Designing a nanobody against a Clostridium thioredoxin

The target is a thioredoxin from Clostridium, one of a family of small proteins that exchange disulfide bonds with their partners.

The target sequence is: MAITELNNDNFKSKVESQEVVLIEFYADWCNVCKQLIEVLEVVAKENSKVKFYKINTEENKALSREYRVLSLPTFLVFKNGEMVEKINGFKPKQEIEQLLEKYI

The binder is a 119-residue nanobody, which starts as: QVQLQESGGGLVQAGGSLRLSCAASGITSSTYVPAWYRQTPGKQRERIAIIEEGGKLKYVDSVKGRFTISRDDAKNTMYLQMNSLIPEDTAVYYCNLAVYENGMWELFWGRGTQVTVSS

Predicted structure:
Amino acid sequence: MAITELNNDNFKSKVESQEVVLIEFYADWCNVCKQLIEVLEVVAKENSKVKFYKINTEENKALSREYRVLSLPTFLVFKNGEMVEKINGFKPKQEIEQLLEKYI
Amino acid sequence: QVQLQESGGGLVQAGGSLRLSCAASGITSSTYVPAWYRQTPGKQRERIAIIEEGGKLKYVDSVKGRFTISRDDAKNTMYLQMNSLIPEDTAVYYCNLAVYENGMWELFWGRGTQVTVSS
């Protein structure tokens, strides 16, 4: 299941349209970012309560600055439009699932 | 902590050349990915050159064949050689460094250096 790309134009509406949203910030050169995206695709297929997105930091510098994305990968979790988690670095499937349990 | 400083910008006539330098201090890892970005007023910052992990060089089409990114690990410095400059190359140029540590890439930016190409 491919994870949908967000950008500056649709970020706010997508974050606010779902109860729980997870967003990975990535760069095209970042192989560990691609590994995390693959894990998130598996989690997304198994979890219909969380909406998953990705943001290319090179194409969306303003969003990256707004959320102080200073390391890659970084993923954010939003609950009802409010950021509730900011996680730096790769996490395996089980840790992501356990993290999301707090909000679903 | 890593700090980056660009130098070598300035005013140059079309057809001319400049060499930008980016000096890095505070690097504690041998694994890093240097890149150059540029930004014109009113536009988003664009990556124009990168040395990917493993040493592969990539450029955007608009600078390919004219610009060369390189690095000197002994001096912790990266370079952008800019040849055959055109007025459209006028921008603030930023160096960027991604440093791999603790299972993630930490990102660092320089303050930028102005390049102005006159016709």

Numbering runs sequentially along each chain, without an antibody scheme. The site on the target centres on Trp29 and its neighbours Cys30, Asn31 and Val32. Beside them lie a loop from Val69 to Pro73, a stretch from Asn88 to Phe90, and a charged patch of Glu58, Lys61 and Arg65. All structures and binding effects here are inferred by computation, not observed in experiments.

At the start, the binder's Ile50, Ala98, Trp105 and Leu107 gather around the target's Trp29. The last two, both in CDR3, also make backbone hydrogen bonds with the target's Leu72 and Leu70 respectively, while framework Arg47 forms a salt bridge with the target's Glu58. Every replacement is made in the binder, and each variant is built on the running best and compared with it.

Is Val33Asp predicted to be an improvement or a regression? A large regression, with no reliable bound arrangement. Val33, in CDR1, makes no lasting contact in the starting design, but it lies near the target's Trp29. A carboxylate beside that ring may have to give up water without gaining a partner. The starting design remains the running best.

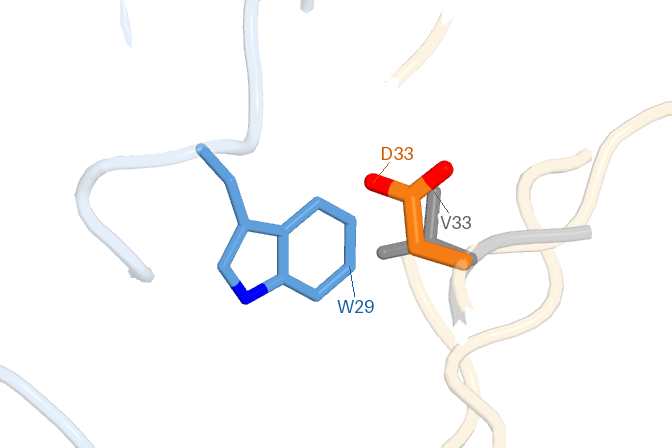
Val33Asp near the target's Trp29, with the variant laid onto the earlier pose, the old side chain gray, the new one orange and the target blue. Here and below, any dashes link polar atoms that lie close in one sampled model; the text follows the consensus of the predictions, so the two can differ.

What are Ala98Ser, Glu106Gln and Leu107Lys together likely to do to binding? Likely diminish it greatly, as the complex can no longer be modelled with confidence. Ala98 rests against the target's Trp29, Glu106 only grazes its Leu70 and Ser71, and Leu107 nestles among its Trp29, Leu70 and Leu72. A hydroxyl and a positive charge plausibly suit this oily surface poorly, though no single replacement can be blamed.

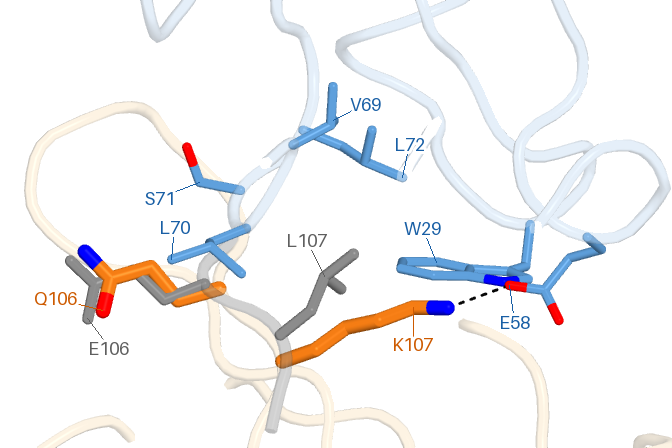
Leu107Lys and Glu106Gln with the target's Trp29, Glu58 and Val69 to Leu72.

What is the verdict on Tyr100Leu, Trp105Phe and Leu107Phe? Beneficial, by prediction. Phe105 keeps the tryptophan's contact with the target's Trp29 and its backbone bond to Leu72, and also reaches Cys30 and Val32. Leu100 brushes the target's Val32, where the tyrosine had no regular partner. Phe107 still meets Trp29 and Leu72 but loses both the packing and the backbone bond with Leu70.

Elsewhere, the binder's Glu53 gains a hydrogen bond to the target's Asn31, and its Gly103 a backbone bond to the target's Phe90. The smaller ring at 105 may let CDR3 settle more snugly, but the credit belongs to the set. All three replacements are carried forward in the new running best.

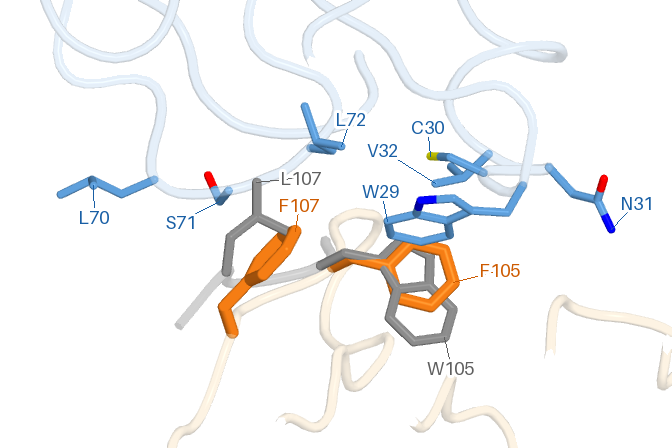
Trp105Phe and Leu107Phe with the target's Trp29 to Val32 and Leu70 to Leu72.

How would you characterise the outcome of Phe105Ile? Severely impaired binding is predicted, and the binder finds no dependable placement. Isoleucine is hydrophobic too, so greasiness alone seems insufficient. A flat ring probably fits against the target's Trp29, Cys30 and Val32 in a way that a shorter, branched side chain cannot. Phe105 stays.

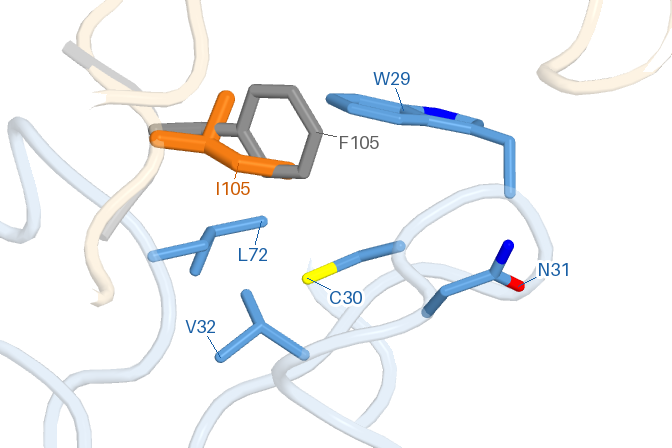
Phe105Ile with the target's Trp29 to Val32 and Leu72.

Would a variant with Glu52Asp and Met104Gly bind less well than the running best? Yes, it is expected to. In CDR2, Asp52 lies against the target's Trp29 as the glutamate does. In CDR3, however, Met104 covers the target's Asn88 and Gly89, whereas glycine only skims Val32, Leu72, Pro73 and Gly89. The hydrogen bond from the binder's Glu53 to the target's Asn31 also disappears. Lost packing and a looser loop could explain the decline, although the shorter acid may contribute.

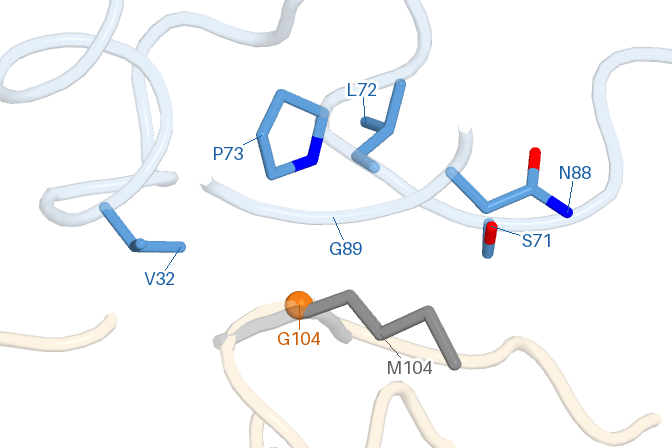
Met104Gly with the target's Val32, Ser71 to Pro73, Asn88 and Gly89.

Do Gly103Ala and Phe105Trp make an improvement or a regression? A steep predicted regression, leaving the binder's position uncertain. Gly103 bonds through its backbone to the target's Phe90, and Phe105 fits against the target's Trp29, Cys30 and Val32. Tryptophan at 105 is compatible with the starting complex, so suspicion falls on the alanine, whose methyl group may hinder a close backbone approach. The pair does not prove this.

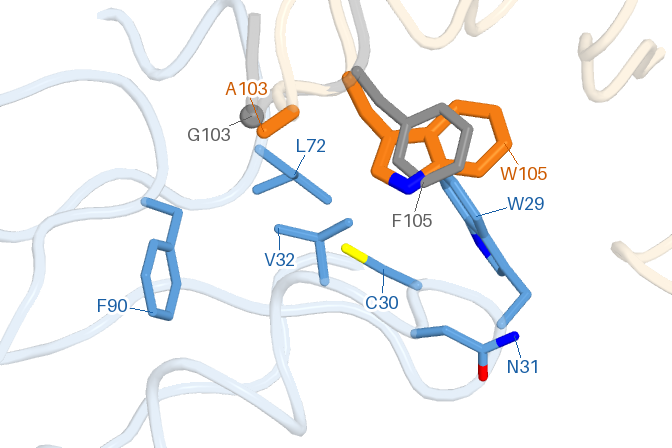
Phe105Trp and Gly103Ala with the target's Trp29 to Val32, Leu72 and Phe90.

What is Phe107Leu likely to do to binding? Likely enhance it. The restored leucine touches only the target's Trp29, where the phenylalanine also meets Leu72, so the local contacts do not explain the gain. However, framework Tyr37 acquires a hydrogen bond to the target's Glu58, perhaps because the smaller side chain lets the nanobody shift. This suggests that the earlier three-part variant gains despite its Phe107. Leu107 is carried forward.

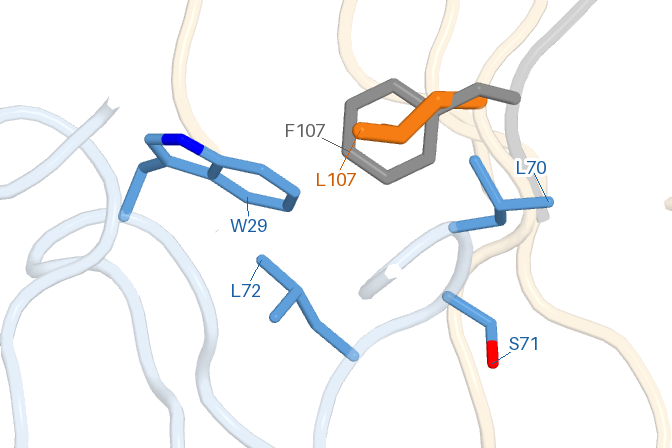
Phe107Leu with the target's Trp29 and Leu70 to Leu72.

What is the verdict on Ile50Lys, Phe105Gly and Leu107Ser? Highly detrimental in the prediction, which yields no trustworthy complex. All three original side chains lie against the target's Trp29, and Phe105 also covers its Cys30 and Val32. Substituting a charge, a gap and a small polar group presumably dismantles the hydrophobic cluster, though their shares cannot be separated.

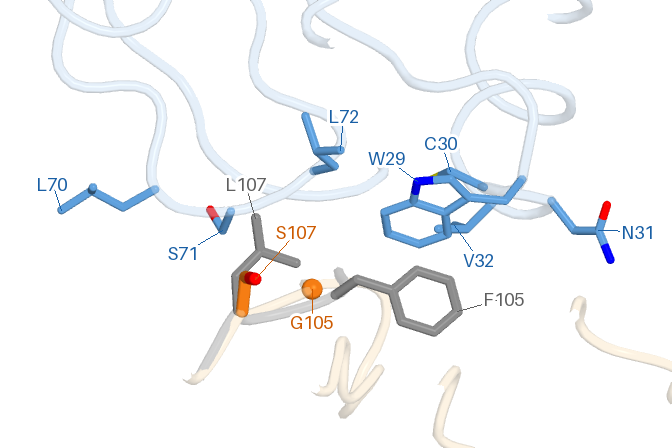
Phe105Gly and Leu107Ser with the target's Trp29 to Val32 and Leu70 to Leu72, the variant laid onto the earlier pose.

How would you describe binding after Val99Pro and Glu106Ile? Improved, as modelled. Position 99 has no persistent target contact before or after, and Ile106 glances off the target's Leu70 and Ser71 just as the glutamate does. What changes is the neighbouring Leu107, which regains its packing against the target's Leu70. Proline may stiffen CDR3, and isoleucine favors an extended backbone, so either could help position the loop. Both join the running best.

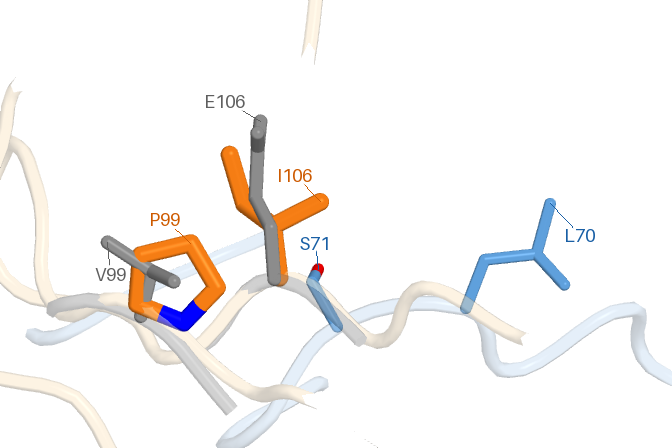
Glu106Ile and Val99Pro with the target's Leu70 and Ser71.

Would the Thr31Ile variant bind less well than the running best? No, about as well, according to the prediction. Neither side chain at this CDR1 position engages the target, so the added hydrophobic surface has nothing to meet. The running best keeps Thr31.

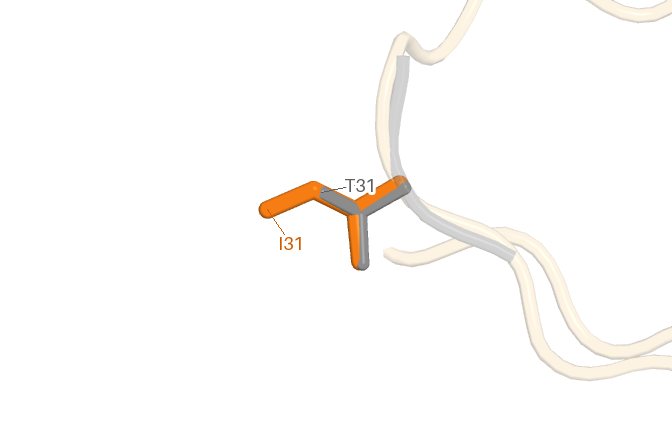
Thr31Ile, with no target residue close enough to draw.

Is the combination of Tyr32Thr, Lys56Arg and Leu57Lys an improvement or a regression? Neither, since it is predicted to perform on par. The binder's position 32 in CDR1 and positions 56 and 57 in CDR2 make no sustained contact with the target in either form. None of the replacements is kept.

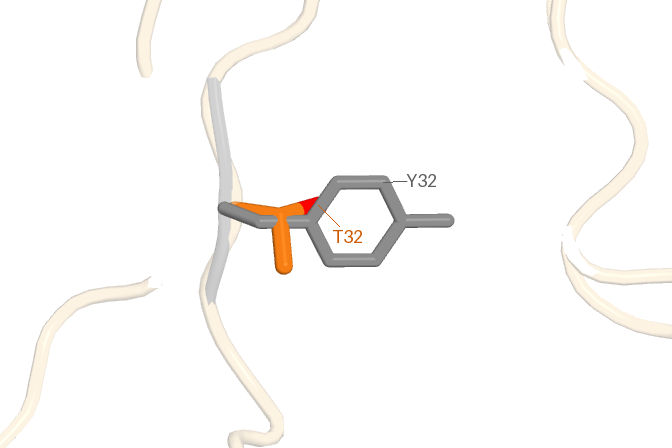
Tyr32Thr, with no target residue near enough to show.

What are Lys56Arg and Leu57Lys likely to do on their own? Likely diminish binding sharply. Neither position engages the target, yet contacts vanish elsewhere: the binder's Tyr37, Gln44 and Glu52 no longer rest against the target's Glu58, Lys61 and Trp29 respectively. The nanobody appears to sit differently. The contacts do not reveal why, or why the same pair is tolerated alongside Tyr32Thr, so the lesson calls for caution.

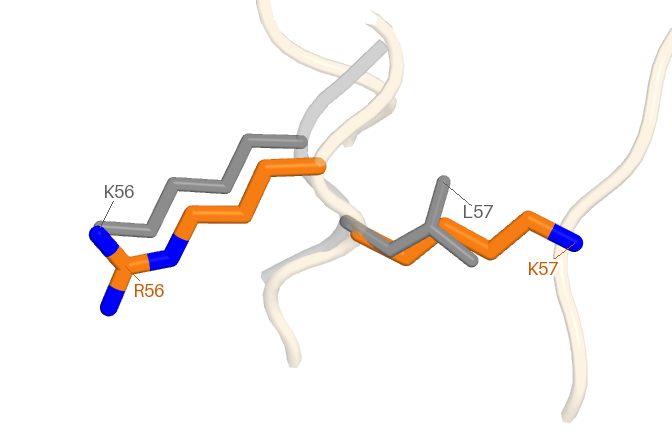
Lys56Arg and Leu57Lys, with the old binder laid onto the new pose and no target residue close enough to draw.

What is the verdict on Ser30Asp? Detrimental to predicted binding. This CDR1 position has no stable contact with the target as either serine or aspartate, so the contacts leave the loss unexplained. The new charge might affect the loop's shape, but that is conjecture. Ser30 stays.

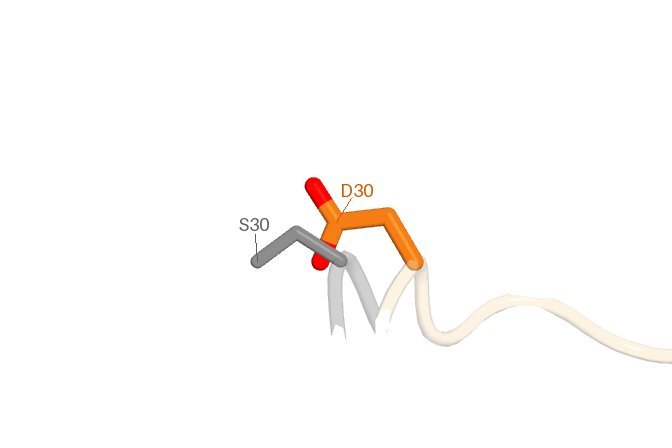
Ser30Asp, with no target residue within drawing range.

How would you characterise the outcome of Ile50Pro and Ala98Val? Greatly impaired binding is expected, with no convincing docked structure. Both original residues border the target's Trp29. Proline removes a backbone hydrogen-bond donor and could distort the strand at the start of CDR2, while valine adds bulk where there may be room only for a methyl group. Either could be responsible.

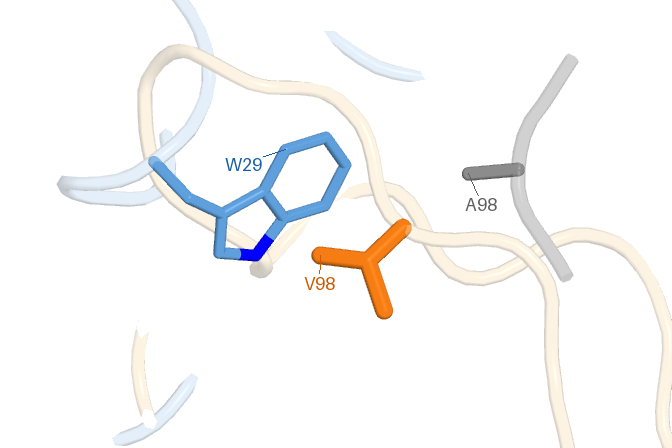
Ala98Val beside the target's Trp29, with the variant laid onto the earlier pose.

Would the Gly103Ile variant bind less well than the running best? Yes, far less well by prediction, and its placement becomes unreliable. Here the glycine that bonds to the backbone of the target's Phe90 is replaced alone. A branched side chain probably crowds that approach or resists a turn that glycine makes easily, which also fits the earlier result with alanine.

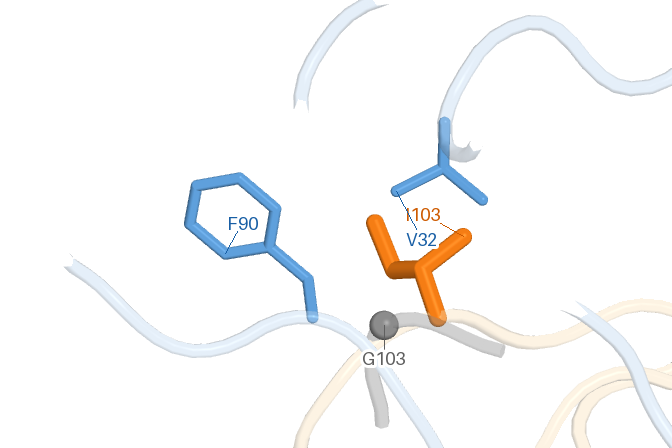
Gly103Ile with the target's Val32 and Phe90.

Do Gly103Met, Phe105Val and Leu107Phe amount to an improvement or a regression? A major predicted regression, with no well-defined complex. In the running best, these binder positions make backbone bonds to the target's Phe90, Leu72 and Leu70 respectively, and the last two flank its Trp29. Losing the glycine, losing the ring and enlarging the leucine each resemble a change already disfavored alone, so all may contribute.

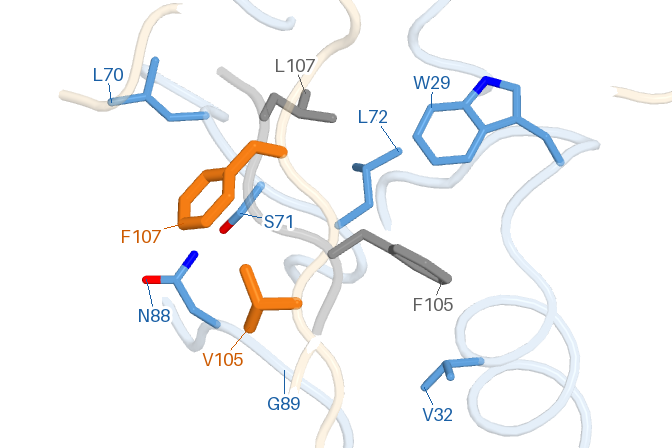
Phe105Val and Leu107Phe with the target's Trp29, Val32, Leu70 to Leu72, Asn88 and Gly89.

What are Tyr32Thr and Lys56Arg likely to do to binding? Likely nothing much. Old and new side chains alike stay clear of the target, and the binder's Tyr32 ring appears dispensable in this setting. The running best is unchanged.

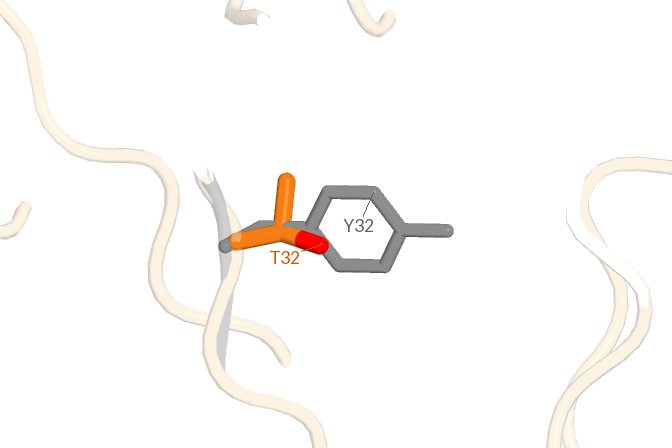
Tyr32Thr, with no target residue lying close enough to include.

What is the verdict on Lys56Arg alone? Neutral, as computed, and it is not adopted. One positive side chain replaces another, and neither engages the target. The sharp decline with Lys56Arg and Leu57Lys therefore seems to require Leu57Lys, although its tolerance alongside Tyr32Thr remains unexplained.

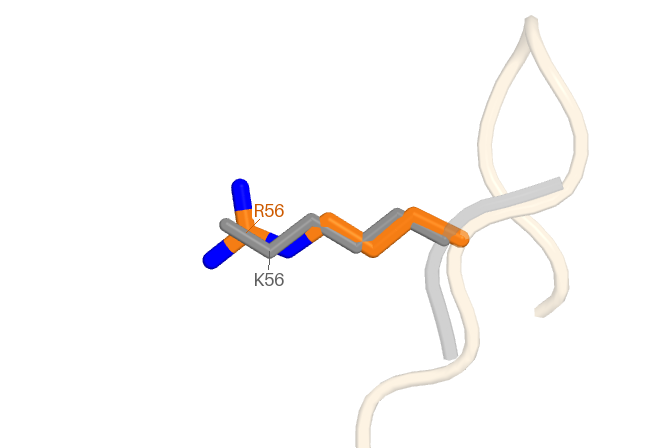
Lys56Arg, with no target residue near enough to draw.

The overall best differs from the start by Val99Pro, Tyr100Leu, Trp105Phe and Glu106Ile, all in CDR3. It is predicted to bind far better than the starting design, and its interface is modelled with confidence.

Its sequence is: QVQLQESGGGLVQAGGSLRLSCAASGITSSTYVPAWYRQTPGKQRERIAIIEEGGKLKYVDSVKGRFTISRDDAKNTMYLQMNSLIPEDTAVYYCNLAPLENGMFILFWGRGTQVTVSS

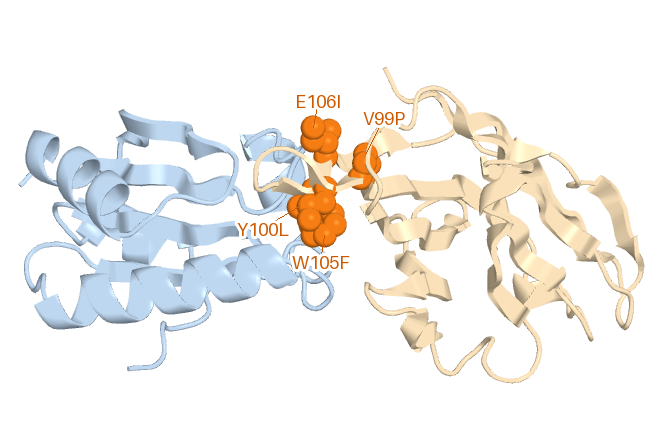
The whole final complex, with the target pale blue, the binder pale orange and the side chains that differ from the start as orange spheres.

What does this target want from a binder? The predictions favor a close, largely hydrophobic enclosure for its Trp29, supplied by the binder's Val33, Ile50, Glu52, Ala98, Phe105 and Leu107. Position 105 is best served by an aromatic ring, with phenylalanine also reaching the target's Cys30 and Val32, and position 107 prefers leucine to phenylalanine. Glycine is favored at 103, and the backbones of 103, 105 and 107 pair with the target's Phe90, Leu72 and Leu70. Met104 lends a long side chain to the target's Ser71, Asn88 and Gly89, while Pro99 and Ile106, tested only together, may support the loop.

Around the rim, the favored design pairs the binder's Arg47 and Tyr37 with the target's Glu58, its Glu53 with the target's Asn31, and its Gln44 with the target's Lys61. The predictions argue against adding charged or polar groups around the target's Trp29, placing a side chain at 103, or removing the ring at 105, and the variant with proline at 50 and valine at 98 also fares badly. Away from the interface, the replacements tried offer no predicted gain, and aspartate at the binder's position 30 or lysine at 57 can carry a cost.